# Editing a nanobody against a PD-(D/E)XK nuclease superfamily protein

The starting design is a 116-residue nanobody that lays its CDR3 and adjoining framework against a PD-(D/E)XK nuclease superfamily protein from Alphaproteobacteria. All structures and binding effects described here come from a prediction model, with no laboratory measurement.

Target: MPEFYDQSTCDYQPAAQPYLDAIARGIRDRAAARTFLLKKTEYAQAYAGAEPVWIEQWKKRDSKKSMKCPFWSNYWYEPCQNCDCRIDDSVSMEIDAIFFLRNAELKTLAVHIEMKRDGEGLSIGQAEAYRPRAACYRDKRRVRKTLLAHDHFITVLFCGIGTDIPLAEQHFDSVILHENARKVFPKYPAG

Starting nanobody: QVQLVESGGGLVRTGGSLRLSCAASGSTSTFSNFKWYRQAPGLQREWIATIQRSGAAIYASSVEGRFTGSRENEETVYLYLNNLEPEDTAVYYCEVEVWRTHKFYWGQGTQVTVSS

Modelled complex:
């Protein structure tokens, strides 16, 4: 069995790493964290009890990677051949983390995670770009070798002080404050 | 360009019923799924229903059996709110995805107030 990740080879922004560690380990290890992610979304019932497929995700990593984390991924947003989903002011974007949950019917949910620390804001066009990009992958209008095929998606923002909450709620399926994440994800940074 | 307009909110007594409407316009592309959300004072926005292009609807457990969604056509959906309780008091929002662009648009909301 592969290790979850090797922290000595991870290539994270150092200030973000403790947050992403806590989120990733909570999703892997705790049903309560997975339930918390999905509550109030349209997938809470359909994906109740769903399991992370992190080993499958790990196997899709590039063999030359310096990082052995199966859930952290870059994906770039390029013009889609099959739709006009590009946001004019957006550029190629990363997502901080992506996870996949599989339910008893073998449907797969992609969980796109962005994390903003206190005092960090969403850039121009950033908030409104996540859902259209995720939808393109759901509908297979774009395919990426490092992402699992999936049937559904949600977008999740973890955030705190300095985030425009009304804007975030318009553009993310779930907005989780650091203070609430701390109650559910072990070792989540103090805020 | 794309506009969503919710309507049909109002004041109703416990046990009463309302019909909410959501009408989309201004897209050269097909409207895909419509979603209904609500936001009560001091709470985060809550998903309550999705009405698919097919007209099939799915509901949050909090409203299943009391609320019914339907789709009149590609541009208009309804949400029938039955057996209303004070806890259903909220601003109800409609959201639509435009098929070709995957852009998501929201209406301004319609207030539902349920009195004892």
């Amino acid at each position: 069995m592969p290790e979850f990740y090797d922290q000595s080879t991870c290539d994270y922004q150092p200030a973000a790493q403790p947050y992403l560690d806590a989120i990733a380990r909570g999703i892997r290890d705790r049903a309560a964290a997975r339930t918390f992610l999905l509550k109030k979304t349209e997938y809470a019932q359909a994906y109740a009890g769903a399991e992370p497929v992190w080993i499958e995700q790990w196997k899709k990593r590039d063999s030359k990677k310096s990082m052995k984390c199966p859930f952290w991924s870059n994906y770039w947003y390029e013009p889609c051949q099959n739709c006009d989903c590009r946001i004019d002011d957006s550029v190629s974007m990363e997502i901080d983390a992506i996870f996949f949950l599989r339910n008893a019917e073998l449907k797969t949910l992609a969980v796109h995670i962005e994390m903003k620390r206190d005092g960090e804001g969403l850039s121009i066009g950033q908030a409104e770009a996540y859902r259209p990009r995720a939808a393109c992958y759901r509908d297979k209008r774009r395919v990426r070798k490092t992402l699992l095929a999936h049937d559904h998606f949600i977008t999740v923002l973890f955030c705190g002080i300095g985030t425009d909450i009304p804007l975030a709620e318009q553009h993310f399926d779930s907005v989780i404050l650091h203070e609430n994440a701390r109650k559910v994800f072990p070792k989540y940074p103090a805020g | 360009q794309v506009q969503l307009v919710e309507s049909g909110g109002g004041l109703v007594r416990t046990g009463g019923s309302l019909r909410l409407s959501c009408a989309a316009s201004g897209s050269t592309s097909t409207f895909s799924n419509f979603k209904w959300y609500r936001q009560a004072p001091g709470l985060q926005r809550e998903w309550i229903a999705t009405i698919q292009r097919s007209g099939a609807a799915i509901y949050a457990s909090s409203v299943e059996g009391r609320f019914t969604g339907s789709r009149e056509n590609e541009e208009t959906v309804y949400l029938y709110l039955n057996n209303l309780e004070p806890e259903d008091t909220a601003v109800y929002y409609c959201e639509v995805e435009v098929w070709r662009t995957h852009k998501f648009y929201w209406g301004q909301g319609t207030q539902v107030t349920v009195s004892s």

Numbering runs sequentially along each chain. In the binder's CDR3, H102 lies against target P132, A135, C136, D139 and R141, and F104 rests on R131 and P132. Binder E95 and E97 form salt bridges with target R131 and R138, respectively. Binder K35, W47 and T50 gather around target E42, while framework Q44 and W106 hydrogen-bond to the target backbone at V175 and Q170. All edits are to the binder.

## T30->R, E97->R, T101->S and H102->K

T30 has no stable partner, E97 pairs with target R138, T101 rests on target D84, and H102 hydrogen-bonds to target D139 and R141. Predicted binding is greatly reduced, and the start remains the working design. No reliable pose emerges. Reversing a charge and losing the histidine ring could both contribute.

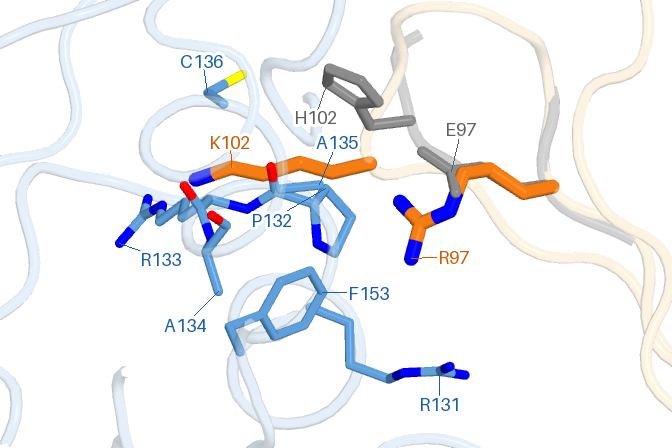
H102->K and E97->R overlaid on the earlier pose near target P132, A135 and C136, with old side chains gray, new ones orange and target residues blue. Dashes in these pictures mark polar contacts in a single prediction; the description keeps to bonds found in a majority of the models.

## Q52->E, R100->N, T101->S and K103->L

Q52 makes no lasting contact, R100 has a backbone hydrogen bond with target R141, T101 meets target D84, and K103 grazes target R86, I87 and P132. This mutant outperforms in silico and becomes the working design.

E52 stays free, N100 keeps the backbone bond, and S101 makes only light contact. L103 settles against target I87 and P132. Leucine plausibly suits that nonpolar pair better than lysine, though its contribution is not isolated.

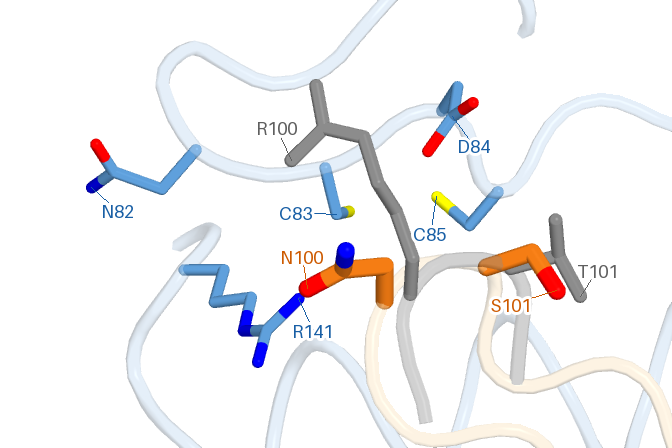
R100->N and T101->S beside target D84, C85 and R141.

## S101->Y

S101 brushes target D84, C85 and P132. Tyrosine is predicted to be harmful and is dropped. Its ring rests on target D84, but binder N100 loses its bond to target R141, suggesting that the bulk shifts the loop.

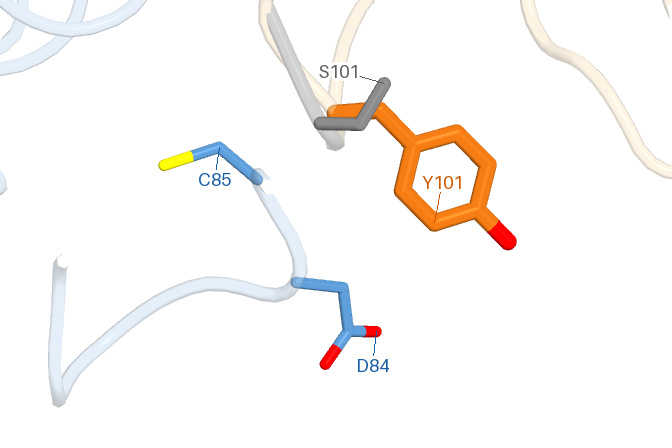
S101->Y beside target D84 and C85.

## S101->V and F104->Y

S101 sits lightly by target D84, and F104 covers target R131 and P132. Predicted affinity is much lower, so neither edit is kept. The mutant cannot be placed with confidence. A branched valine may crowd the loop, or the added hydroxyl may fit poorly where phenylalanine sat.

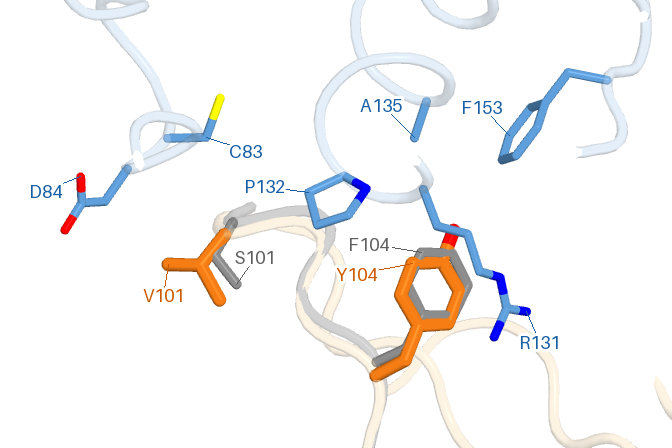
F104->Y and S101->V with target D84, R131 and P132.

## L103->Y and F104->D

These neighbors share target P132, with L103 also reaching target I87 and F104 reaching R131. The mutant is expected to be a far weaker binder and is set aside. Its pose is uncertain. Although aspartate could attract target R131, it probably cannot replace a ring's broad packing surface, and the larger residue at 103 may add strain.

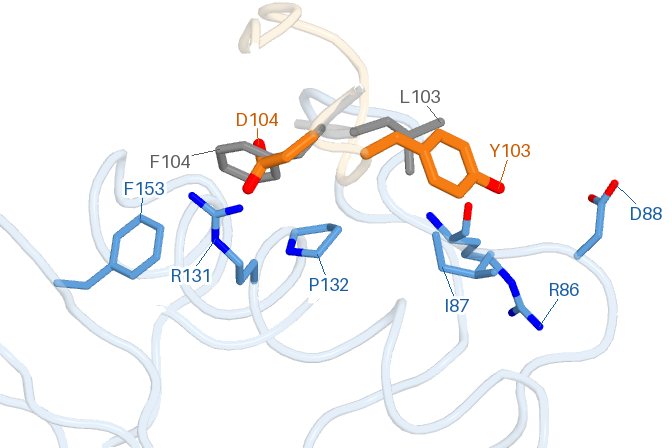
L103->Y and F104->D overlaid on the earlier pose near target I87, R131 and P132.

## E97->A and S101->I

E97 pairs with target R138 but lies near the like-charged D139, and S101 skims target D84. The pair underperforms badly in silico and is discarded. A97 has no stable contact, and I101 only grazes target C83 and D84. Binder N100 loses its bond to target R141, and L103 leaves target P132. Both the missing salt bridge and a displaced loop may matter.

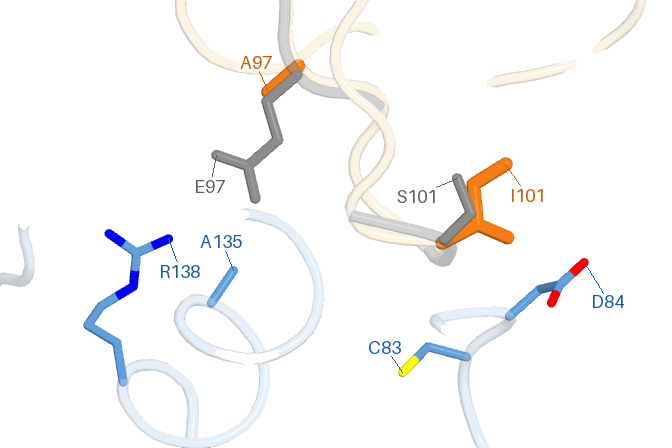
S101->I and E97->A with target C83, D84, A135 and R138.

## K35->T, T50->Y, L103->A and F104->I

K35 and T50 hold target E42 through a salt bridge and a hydrogen bond, while L103 and F104 flank target P132. Together the edits are predicted to be very harmful, and the working design stands. No dependable pose results, perhaps because two contact patches are disturbed at once.

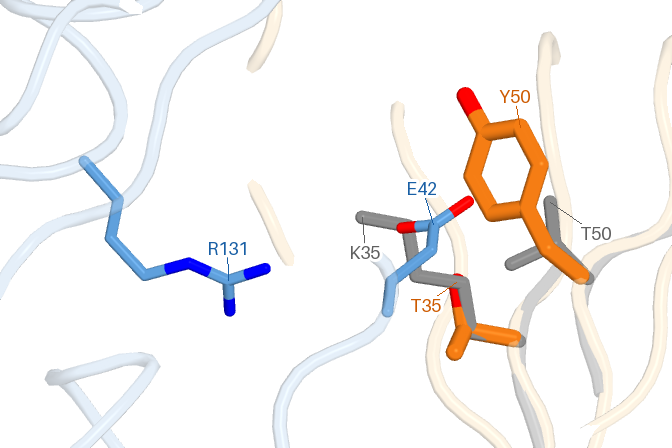
T50->Y and K35->T overlaid on the earlier pose near target E42 and R131.

## T30->S, E97->R, N100->R and L103->Q

T30 is free, E97 pairs with target R138, N100 bonds to target R141, and L103 lies on target I87 and P132. Predicted binding is sharply reduced, and nothing carries forward.

R97 and R100 form salt bridges with target D139 and D84, respectively. Q103 keeps target I87, but both it and F104 lose their packing on target P132. The new charge pairs apparently do not repay the lost contacts.

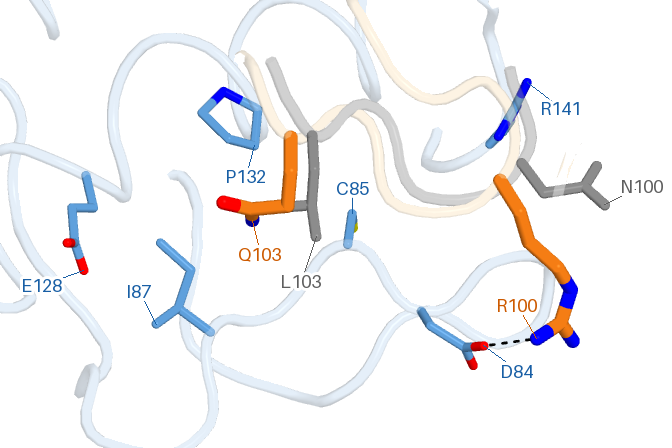
N100->R and L103->Q among target D84, I87, P132 and R141.

## F104->P

F104 presses against target R131 and P132. With proline, predicted affinity is far lower, so phenylalanine stays. The model finds no trustworthy pose. This single edit shows that the position is sensitive, probably to losing the ring, to proline's backbone constraint, or to both.

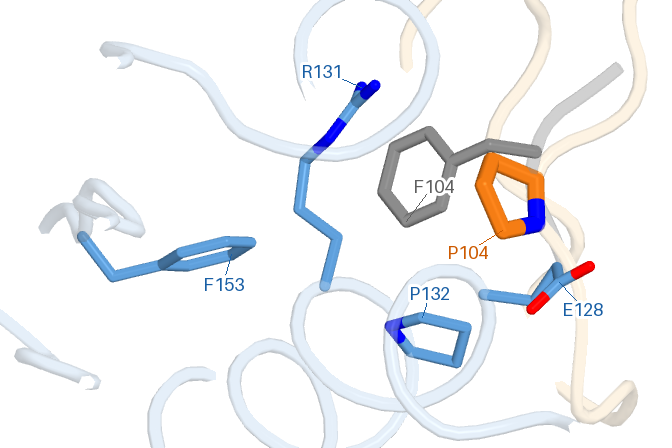
F104->P near target R131, P132 and F153.

## E97->D

E97 reaches target R138 with its carboxylate. The aspartate mutant is expected to be a much weaker binder and is rejected. Its placement is unresolved. Since the charge is the same and the side chain just one carbon shorter, reach or shape seems to matter here.

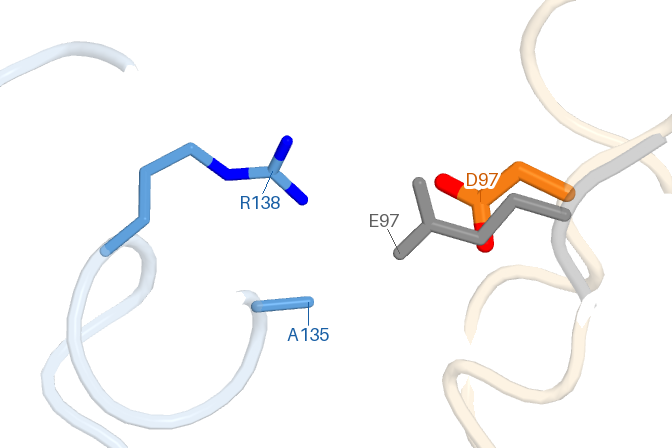
E97->D beside target A135 and R138.

## S32->G and E97->F

S32, in CDR1, has no regular partner, and E97 bridges to target R138 near D139. Predicted binding is improved, and both edits enter the working design.

F97 rests on target A135. Binder H102, L103 and F104 gain packing on target C83, C85 and A135, respectively, while H102 leaves target P132. A nonpolar ring may suit the small alanine surface while removing repulsion from target D139, although a contribution from G32 cannot be excluded.

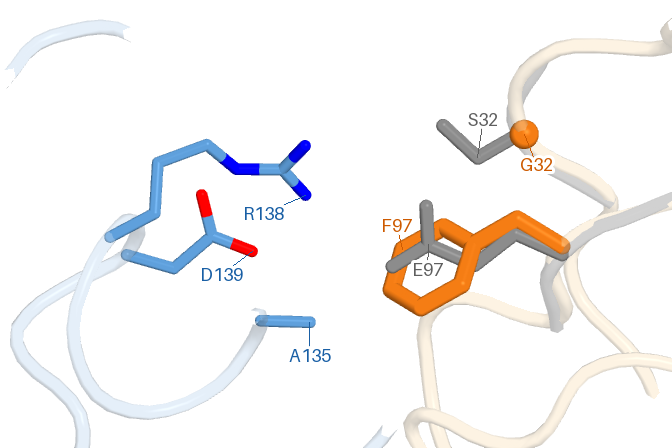
E97->F and S32->G, with target A135, R138 and D139.

## F97->R and L103->R

F97 covers target A135, and L103 now lies against target C85 and P132. This mutant underperforms by a wide margin in silico and is not retained.

R97 pairs with target D139, and R103 hydrogen-bonds to the target backbone at D84 and R86. Despite further gains elsewhere, binder W99 loses contacts with target D139 and R141, and binder R45 loses its bond to target E169. Trading nonpolar packing for polar bonds again looks costly.

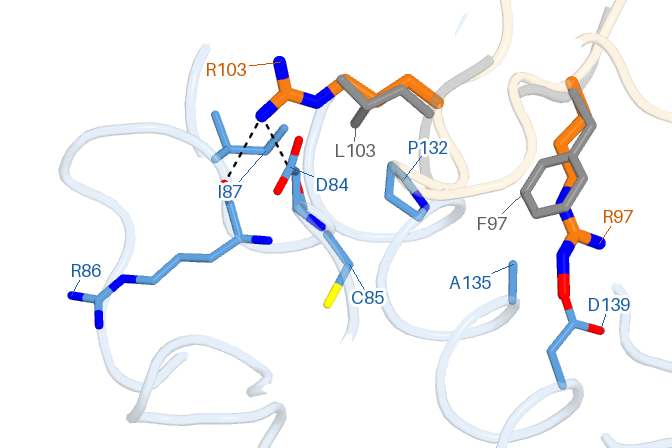
L103->R and F97->R with target D84, R86, A135 and D139.

## T30->R, W99->Y, N100->R and L103->Q

T30 is unengaged, and W99 rests on target D139 with a backbone bond to R141. N100 now only skims the target, while L103 meets target C85 and P132. Predicted affinity is lower, leaving the working design in place.

R30 remains free, and Y99 and R100 make only faint contact. Q103 bonds to the backbone of target D84, but binder S101 loses a backbone bond with target C85. The loop may be seated less well, though no single edit can be blamed.

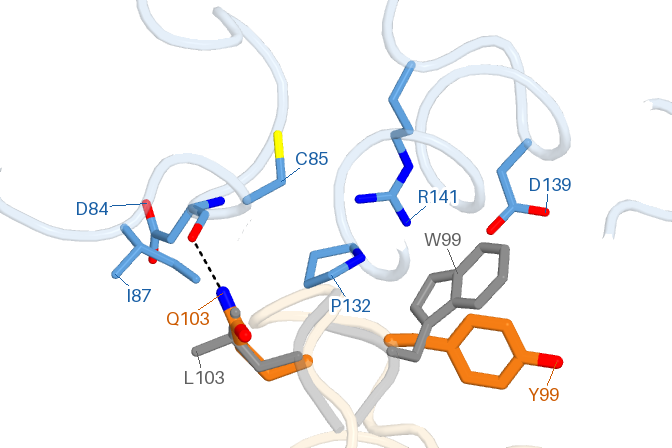
L103->Q and W99->Y with target D84, P132, D139 and R141.

## F97->Y

F97 sits on target A135. Adding a hydroxyl is predicted to be strongly harmful, so phenylalanine is retained. Y97 keeps the packing and hydrogen-bonds to target D139. However, binder W99 and H102 lose their bonds to target R141, and S101 loses its bond to target C85. Accommodating the hydroxyl probably pulls CDR3 out of position.

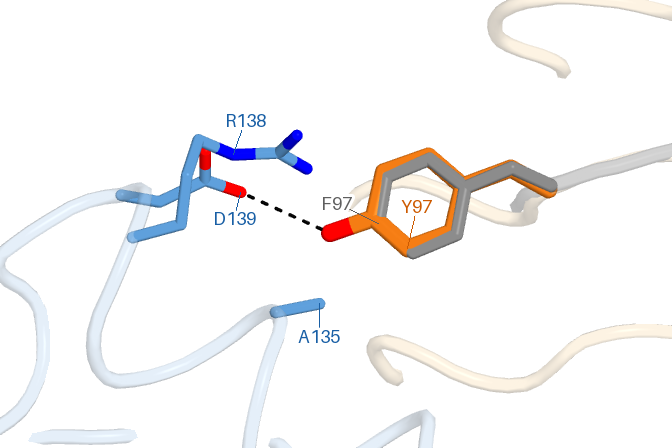
F97->Y beside target A135, R138 and D139.

## W99->K

W99 leans on target D139 and has a backbone bond with R141. Lysine is predicted to be helpful and is kept. K99 merely brushes target R141, while binder L103 and F104 lose their packing on target C85 and A135. These contacts do not explain the gain.

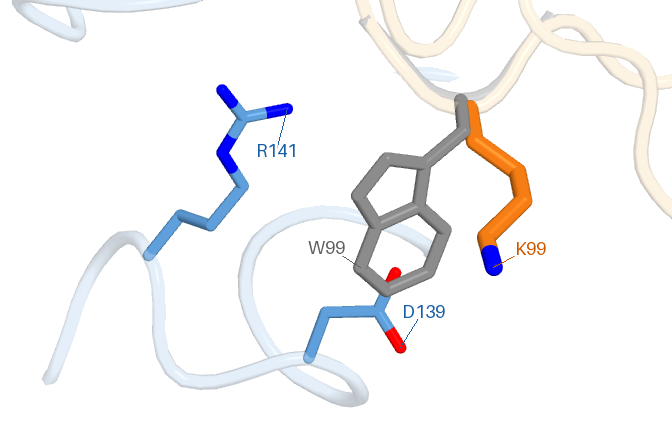
W99->K beside target D139 and R141.

## S32->G, Q52->E, E97->F, W99->K, R100->N, T101->S and K103->L together

The best design overall carries these edits and is expected to be a far stronger binder than the start, with a confidently modelled interface.

Final nanobody: QVQLVESGGGLVRTGGSLRLSCAASGSTSTFGNFKWYRQAPGLQREWIATIERSGAAIYASSVEGRFTGSRENEETVYLYLNNLEPEDTAVYYCEVFVKNSHLFYWGQGTQVTVSS

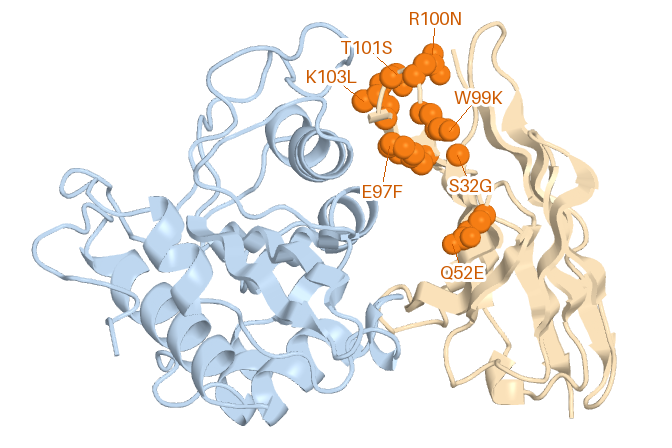
The final complex, with the target pale blue, the binder pale orange and side chains that differ from the start as orange spheres.

The predictions favor nonpolar CDR3 packing around target P132 and A135: phenylalanine at binder 97 and 104, and leucine at 103. Binder H102 adds broad packing and a hydrogen bond to target D139. A small residue appears to suit 101, where serine ends up bonded backbone to backbone with target D84, and lysine is preferred to tryptophan at 99.

Around this core, the modelled interface keeps binder K35, T50 and W47 on target E42, and binder E95 paired with target R131. Framework Q44, R45 and W106 hold the target's E169 and Q170. None of these binder residues is edited alone, so their individual importance is inferred from contacts.

The predictions disfavor aspartate or tyrosine at 97, tyrosine at 101 and proline at 104. Every combination with arginine at 97, valine or isoleucine at 101, or a replacement for F104 also loses ground. On this target, a new salt bridge or hydrogen bond is a poor predicted trade when it costs CDR3 its existing packing or backbone bonds.